A glutamate in a loop, flanked by helices that carry a methionine and two prolines, marked this site on 8-oxo-dGTP diphosphatase from Mycoplasmatota. The binder was a nanobody, numbered sequentially along its chain. All structures and outcomes here were computed by a model, with no experimental check.

Target: MMIFKYTLVFIKCEDEILLINREKPSWMGRWNGIGGRIEDGETPDECAKRELFEETGMVVDDLQCLAKVGWIISDDYETLGGMYCYLGEIDHSKKIHTPVKTDEGIIDWKKISWIMDEENTGIPDNIPTFLPGMLVGDYKTYLCKYLHKFDLLGETIEHSLEFPDIKIK

Starting nanobody: EVQLVESGGGLVQPGGSLRLSCVGSGRNLSLILSGWYRQAPGQEPEFLARIVTRGVTEYADSVKGRFTISRDLAKSTVYLQMDYLKPEDTAVYYCNALDANPVKEAWGQGTQVTVSS

Folding the sequences together gives this model.
């Protein structure tokens, strides 16, 4: 069973990260990273670069995979999913102007202090738990456990949990 | 900009306990990650524990069940409770933190822990 079918991409410029607020399901309603589903025959690295280009027009050659984030809902193994999470950094001279409306939604630069604010409800609630480790360059695997879709029970950092790599079909 | 100061190190017998503290100071602190590392002479630094936003914790396997990280947000302080100490726990212990204002990682000066049999 292949559970890591998505990529999530954070592009950092100084104290900000480029996020997207999608206008369509499944990720609609909150500011999230750039990304999407890995296509047949595509590696996670290729997907991360493709989604970044498709959604923003940006090319960043040194994207680093710094997290794997899995999820499970109601301890139901049929809901098990996951994503490869990437971080790229650009200098201010390459910073695109935002907000910008795209086919997928609105992209905008958001302050990391805003993203991480414990009262912030405009961000998926798992991002504040795994993003700080990525920002210090620590590669980790996380498991997010939900009671219901979007109702996070808790998160654990599971170094010993083995997630199968996504196989290209 | 962020200053971190560790305290609580010292000499302890095997099986004993110590509590390390790391106090952060600075303007407009927004510490989104705090953690503990240690380094013995001639070895690479070793991750021990961290605590991030919403209080989610992580431990290295070598210390899980013996060490506990906690924090007091009002005092900008992170703690490492160390129980059942062993001679191999002897090292200099460092705290680190990631501030979001600006986004920058900071390290303390270290505190010596010696477990003598």
């Amino acid at each position: 069973m292949m559970i890591f079918k998505y990529t999530l991409v954070f592009i950092k410029c100084e104290d900000e990260i480029l996020l997207i607020n999608r206008e369509k399901p499944s990720w609609m309603g909150r500011w999230n990273g750039i990304g999407g589903r890995i296509e047949d025959g595509e590696t996670p690295d290729e997907c991360a670069k493709r989604e970044l280009f498709e959604e923003t027009g940006m090319v960043v050659d040194d994207l680093q995979c710094l997290a794997k984030v899995g999820w499970i809902i109601s301890d139901d193994y049929e809901t098990l999913g996951g994503m490869y999470c990437y971080l790229g950094e650009i200098d201010h001279s390459k910073k695109i102007h935002t907000p910008v409306k795209t086919d997928e939604g609105i992209i905008d630069w958001k302050k990391i202090s805003w993203i991480m604010d414990e009262e912030n409800t405009g961000i998926p609630d798992n991002i504040p738990t795994f993003l700080p480790g990525m920002l210090v360059g620590d590669y980790k695997t996380y498991l997010c456990k939900y009671l219901h879709k979007f109702d996070l029970l808790g998160e654990t950092i599971e170094h010993s949990l083995e997630f199968p790599d996504i196989k290209i079909k | 900009e962020v200053q971190l100061v560790e305290s609580g190190g010292g000499l302890v017998q095997p099986g004993g306990s110590l509590r390390l503290s790391c106090v952060g100071s600075g303007r407009n602190l927004s510490l989104i990650l705090s953690g503990w590392y240690r380094q013995a002479p001639g070895q690479e630094p070793e991750f021990l524990a961290r605590i991030v936003t919403r209080g989610v914790t992580e431990y290295a396997d070598s210390v899980k069940g013996r060490f506990t990280i906690s924090r007091d947000l009002a005092k900008s302080t992170v703690y490492l409770q160390m129980d059942y100490l062993k001679p191999e726990d002897t090292a200099v212990y460092y705290c680190n933190a990631l501030d979001a204002n600006p986004v920058k990682e900071a390290w303390g000066q270290g505190t010596q822990v010696t477990v003598s049999s």

Every replacement was made in the nanobody, and each variant was built on and compared with the current lead, initially the starting design.

## Variant 1: position 54

Leucine in place of Arg54, in CDR2, was predicted to weaken binding. Arginine had formed a salt bridge with target Asp125 and a backbone hydrogen bond to Glu118. Leucine only packed against Glu118 and Pro128, perhaps a poor match for this acidic patch.

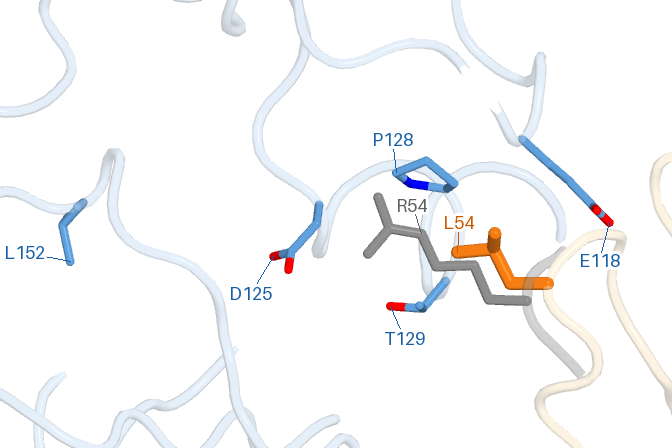
Leucine (orange) in place of Arg54 (gray), with target Glu118, Asp125 and Pro128 (blue). The close-ups each come from a single predicted structure, whose polar contacts are dashed; some don't hold up in repeat predictions, and the text doesn't count them.

## Variant 2: position 32

Asparagine in place of Ile32, in CDR1, was far inferior by the score. It kept isoleucine's contact with target Met116 and added a hydrogen bond to that residue's backbone, but the pose shifted. The nonpolar methionine probably prefers a hydrophobic partner.

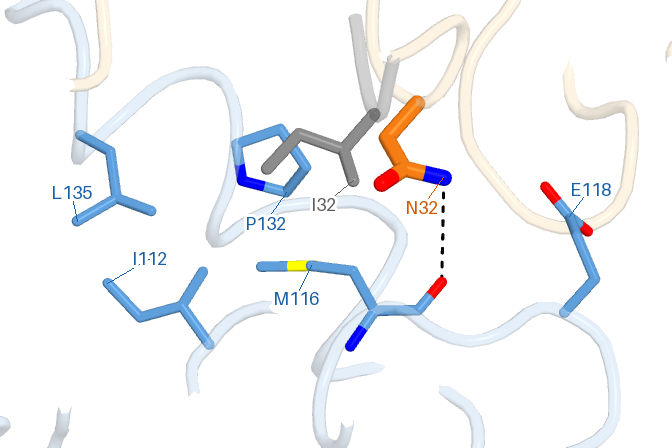
Asparagine in place of Ile32, with target Met116 and Pro132.

## Variant 3: position 53

Valine in place of Thr53, in CDR2, was predicted to be neutral. These similarly shaped side chains both rested against target Met116, Glu118 and Pro128, suggesting that threonine's hydroxyl contributed little. The lead was unchanged.

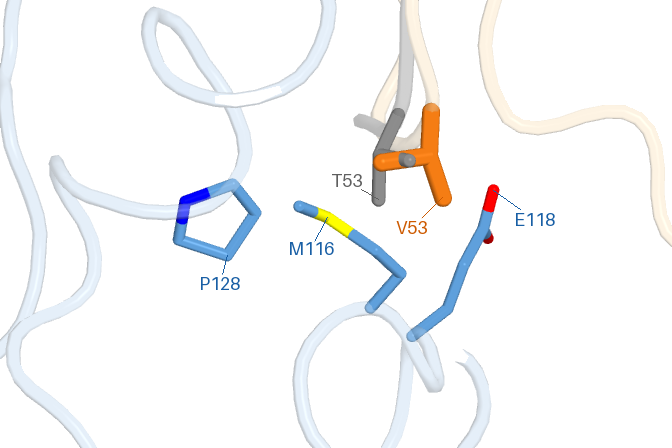
Valine in place of Thr53, with target Met116, Glu118 and Pro128.

## Variant 4: positions 53, 56 and 105

With serine in place of Thr53, leucine in place of Val56 and glutamine in place of Glu105, predicted binding was stronger. In CDR2, Ser53 gave up the Met116 contact but hydrogen-bonded to target Glu118, while the longer Leu56 left Thr129 for the target's strand residues Tyr142 and His159. In CDR3, Gln105 touched target Val136 as glutamate had. Their separate contributions were unresolved, and all three entered the current lead.

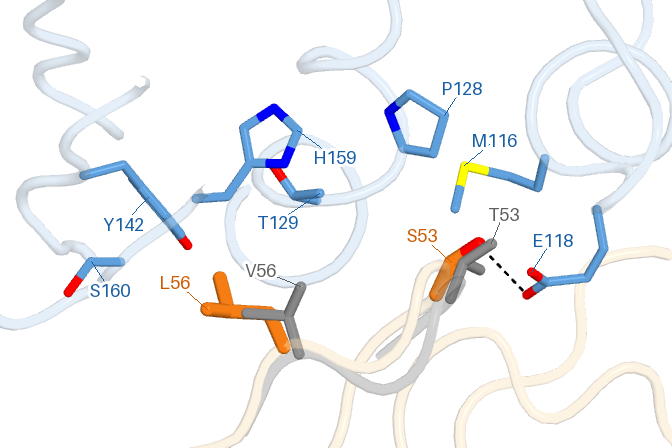
Serine in place of Thr53 and leucine in place of Val56, with target Glu118, Thr129, Tyr142 and His159.

## Variant 5: positions 53, 56 and 101

Asparagine in place of Ser53, methionine in place of Leu56 and leucine in place of Asn101 gave a design expected to be a weaker binder. Asn53 traded the hydrogen bond to target Glu118 for one to the Met116 backbone. Met56 lost target Tyr142 but reached Thr129 and Leu161, and Leu101 in CDR3 pressed more closely on target Ser113. No single replacement could be blamed.

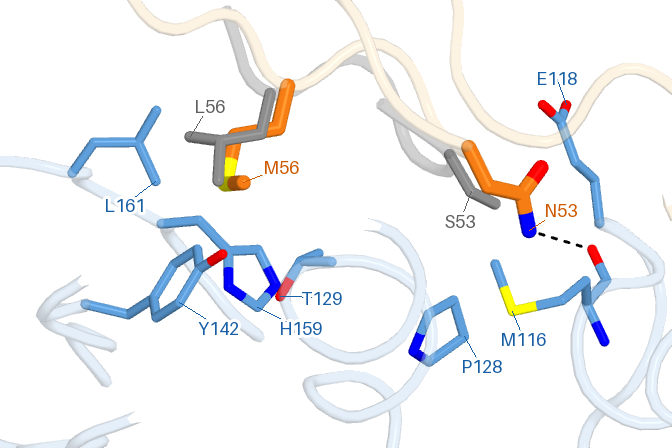
Methionine in place of Leu56 and asparagine in place of Ser53, with target Met116, Glu118, His159 and Leu161.

## Variant 6: position 98

Isoleucine in place of Leu98, in CDR3, was predicted to be deleterious. Leucine had covered target Pro132, Leu135 and Val136. Isoleucine missed Leu135, and binder Val103 lost its backbone hydrogen bond to target Asp15. Branching nearer the backbone may fit this hydrophobic patch less well.

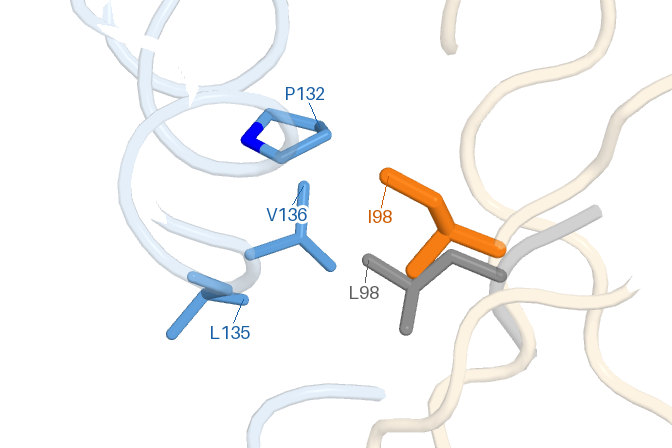
Isoleucine in place of Leu98, with target Pro132, Leu135 and Val136.

## Variant 7: position 54

Alanine in place of Arg54 left predicted binding about the same, and the lead stood. In the current lead, arginine had a salt bridge to target Glu118 and hydrogen bonds to the backbone of Asp117 and Asn120, whereas alanine only touched Pro128. Those polar contacts seemed dispensable, so leucine's earlier cost may have reflected nonpolar bulk more than lost charge.

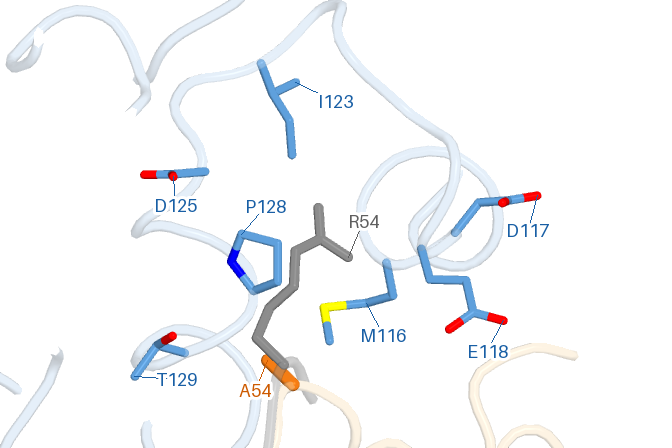
Alanine in place of Arg54, with target Asp117, Glu118 and Pro128.

## Variant 8: position 32

Aspartate in place of Ile32 was predicted to weaken binding greatly. It still met target Met116 and added Pro132, but binder Leu98 lost its hold on target Pro132 and Leu135. As with asparagine, a polar group seemed ill suited to this nonpolar surface.

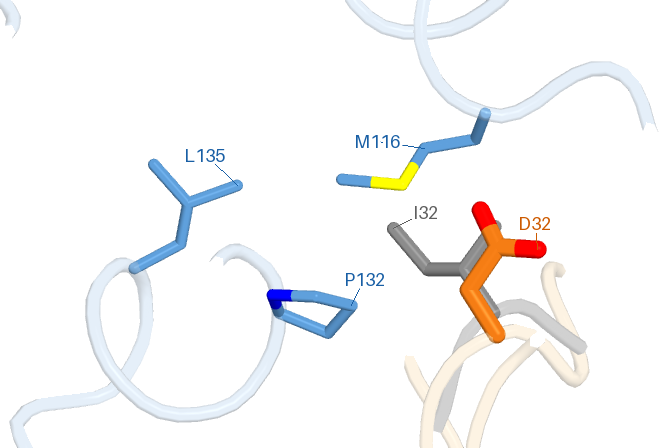
Aspartate in place of Ile32, with target Met116 and Pro132.

## Variant 9: positions 33, 57 and 98

Phenylalanine in place of both Leu33 and Leu98, with alanine in place of Thr57, was far inferior by the score. Phe33 in CDR1 spread from target Pro132 to Gly133 and Val136, and Phe98 added Ile112 and Met116. Ala57 in CDR2 lost a marginal contact with target Leu161. The pose shifted, and binder Ser53 and Arg54 lost hydrogen bonds to target Glu118. The rings may have been too bulky, though neither was tested alone.

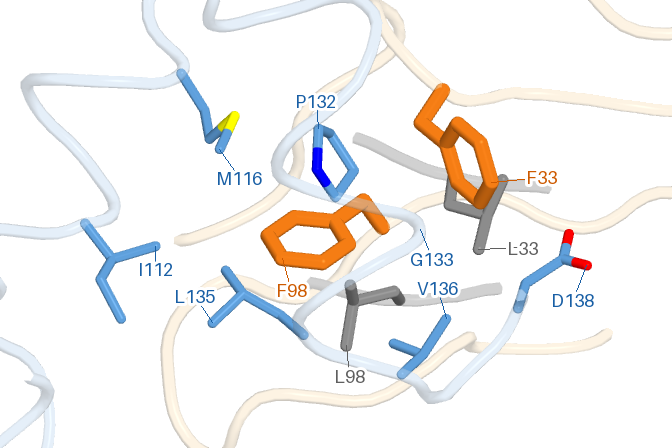
Phenylalanine in place of Leu98 and Leu33, with target Met116, Pro132, Leu135 and Val136.

## Variant 10: position 29

Valine in place of Leu29, in CDR1, was predicted to be beneficial, and it joined the current lead. Neither side chain touched the target consistently, so contacts did not explain the gain.

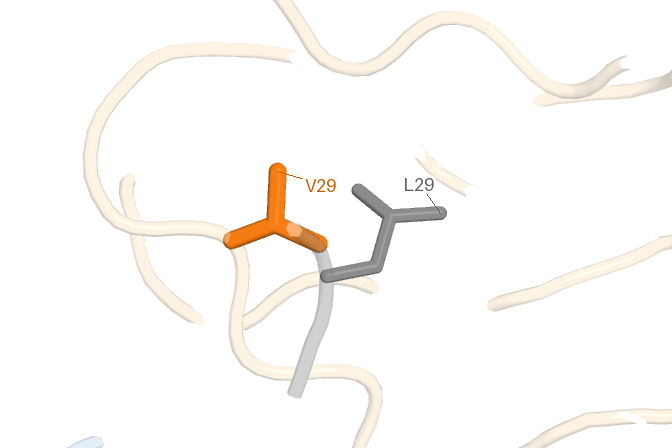
Valine in place of Leu29, with no target residue near enough to draw.

## Variant 11: position 102

With histidine in place of Pro102, in CDR3, predicted binding was weaker. Proline had only grazed target Asp15, and histidine made no stable contact. Neighboring binder Val103 lost its backbone hydrogen bond to Asp15, so proline's rigidity may have positioned the loop.

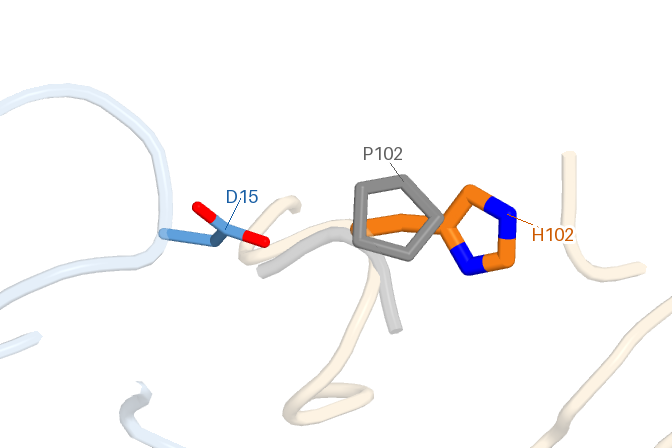
Histidine in place of Pro102, with target Asp15.

## Variant 12: position 52

Alanine in place of Val52, in CDR2, was level by the score and was not kept. Valine's packing on target Thr129 dwindled to a faint touch, but binder Leu56 picked up that threonine, possibly compensating.

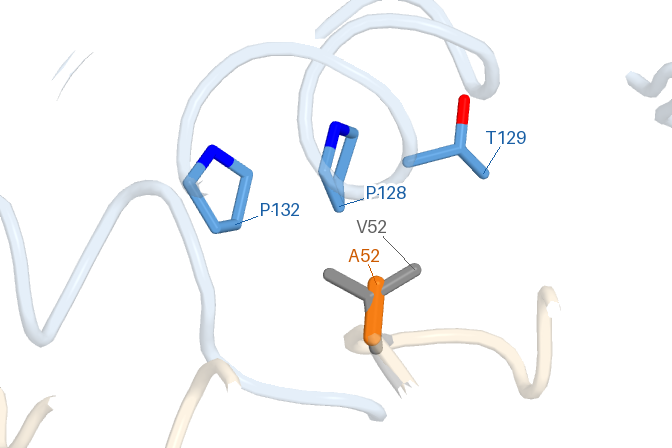
Alanine in place of Val52, with target Thr129.

## Variant 13: positions 50, 52 and 53

Glutamine in place of Arg50, leucine in place of Val52 and methionine in place of Ser53, all in CDR2, were together predicted to be strongly deleterious. Gln50 exchanged a salt bridge to target Asp138 for hydrogen bonds to Asp138 and Lys140. Leu52 moved from target Thr129 to Lys140, and Met53 packed on target Glu118 without serine's hydrogen bond. Losing the charge pair was plausibly one cause.

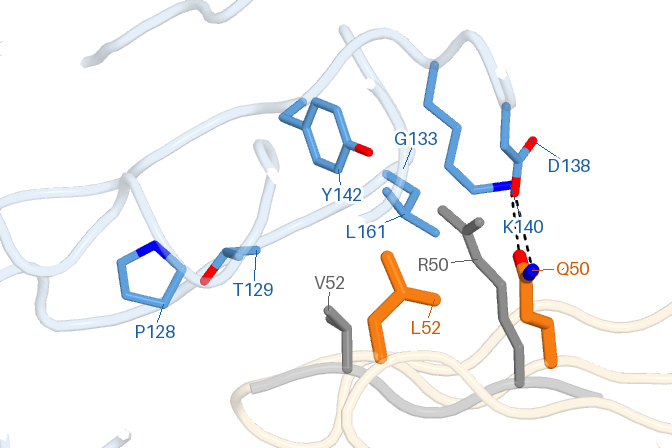
Glutamine in place of Arg50 and leucine in place of Val52, with target Thr129, Asp138 and Lys140.

## Variant 14: position 56

Alanine in place of Leu56 was expected to make a much weaker binder. Leucine had lain against target His159 and Leu161, while alanine merely brushed Thr129. A methyl group was apparently too short to reach the target's strand.

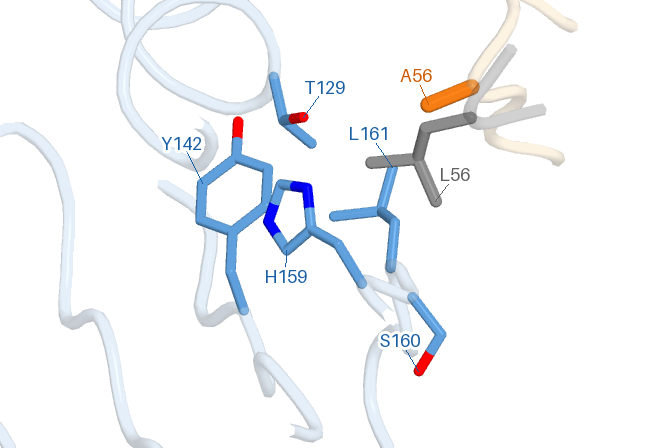
Alanine in place of Leu56, with target Thr129, His159 and Leu161.

## Variant 15: position 50

With isoleucine in place of Arg50, predicted binding was far weaker. The model could not place the nanobody reliably, leaving no new contacts to read. Arginine had paired with target Asp138 despite the like charge of nearby Lys140, and losing that pairing probably mattered.

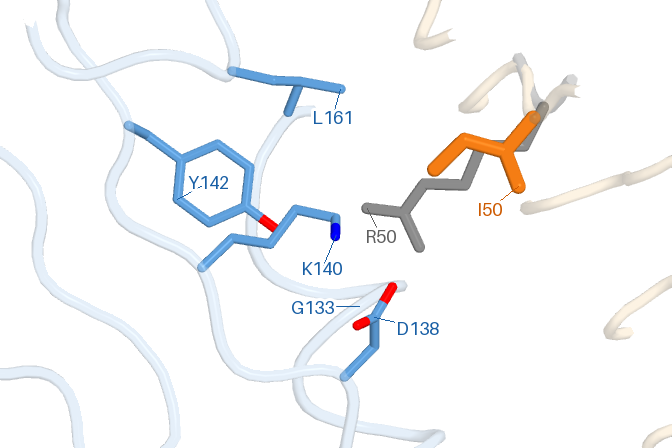
Isoleucine in place of Arg50, with target Asp138 and Lys140.

## Variant 16: position 54

Isoleucine in place of Arg54 was far inferior by the score. Arginine's listed contact in this lead was with target Pro128, and isoleucine yielded no dependable docking arrangement. Given the leucine and alanine results, branched hydrophobic bulk seemed the likelier problem than the missing arginine.

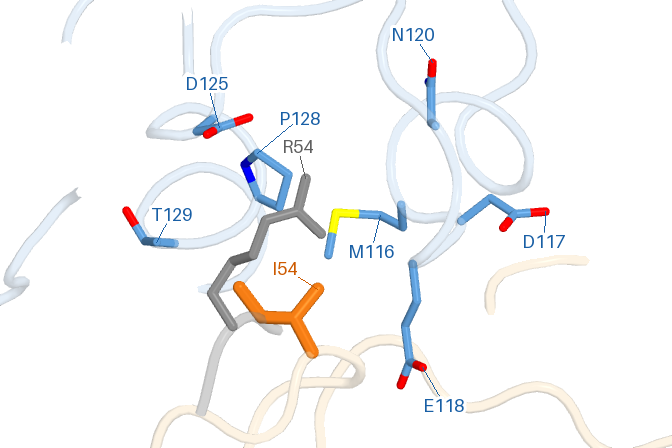
Isoleucine in place of Arg54, with target Glu118, Asp125 and Pro128.

## Variant 17: position 53

Aspartate in place of Ser53 was predicted to weaken binding sharply. Where serine had hydrogen-bonded to target Glu118, aspartate set one negative charge beside another, and repulsion was the likely cause.

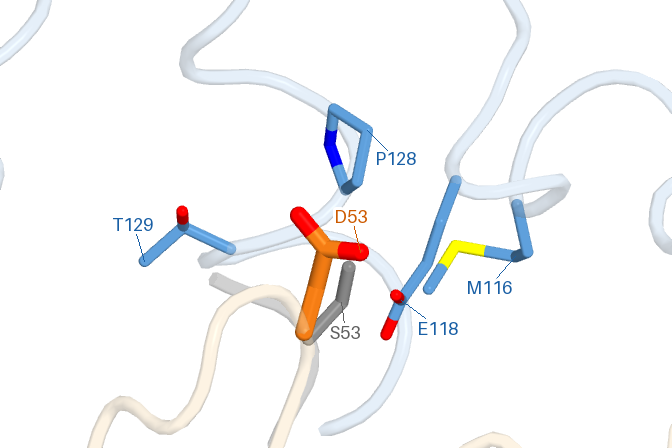
Aspartate in place of Ser53, with target Glu118.

## Variant 18: position 30

Glutamine in place of Ser30, in CDR1, was predicted to strengthen binding, and it was kept. Serine had made no lasting contact. Glutamine packed against target Ser113 and hydrogen-bonded to its backbone, presumably because the longer side chain could span the gap.

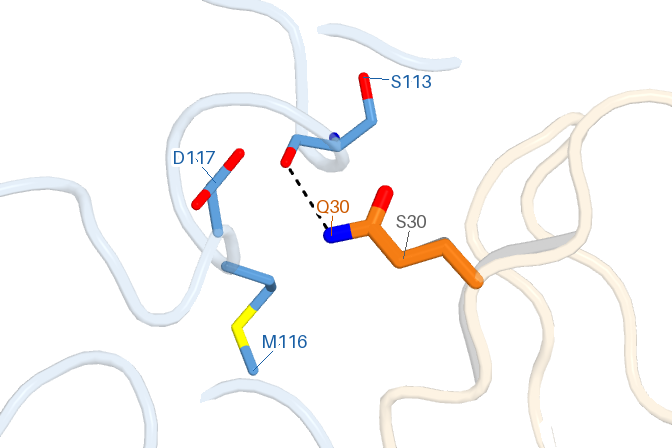
Glutamine in place of Ser30, with target Ser113.

## The resulting design

The best design carried Val29, Gln30, Ser53, Leu56 and Gln105. It was far superior to the start by the score, with a confidently modelled interface.

Final nanobody: EVQLVESGGGLVQPGGSLRLSCVGSGRNVQLILSGWYRQAPGQEPEFLARIVSRGLTEYADSVKGRFTISRDLAKSTVYLQMDYLKPEDTAVYYCNALDANPVKQAWGQGTQVTVSS

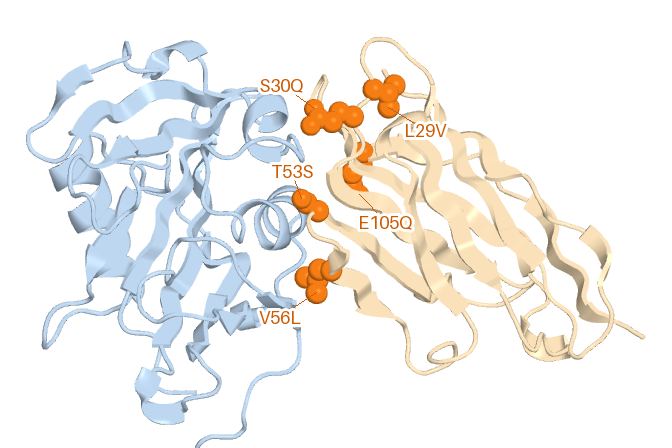
The final complex, with the target pale blue, the binder pale orange and side chains differing from the start as orange spheres.

## What this target asks of a binder

The predictions favored medium aliphatic side chains against the target's helices: Ile32 on Met116, and Leu33 and Leu98 on Pro132 and Val136. They also favored Leu56 reaching target Tyr142 and His159, and Pro102 beside the backbone bond from binder Val103 to target Asp15.

Among polar contacts, they favored Arg50 paired with target Asp138, Gln30 reaching target Ser113, and a small uncharged residue at binder position 53 beside target Glu118. Binder positions 52 and 54 tolerated alanine.

The predictions argued against asparagine or aspartate at binder position 32, negative charge at 53, leucine or isoleucine at 54, alanine at 56, and isoleucine at 50 or 98. Extra contacts alone did not ensure stronger predicted binding, and both variants with a shifted pose fared far worse.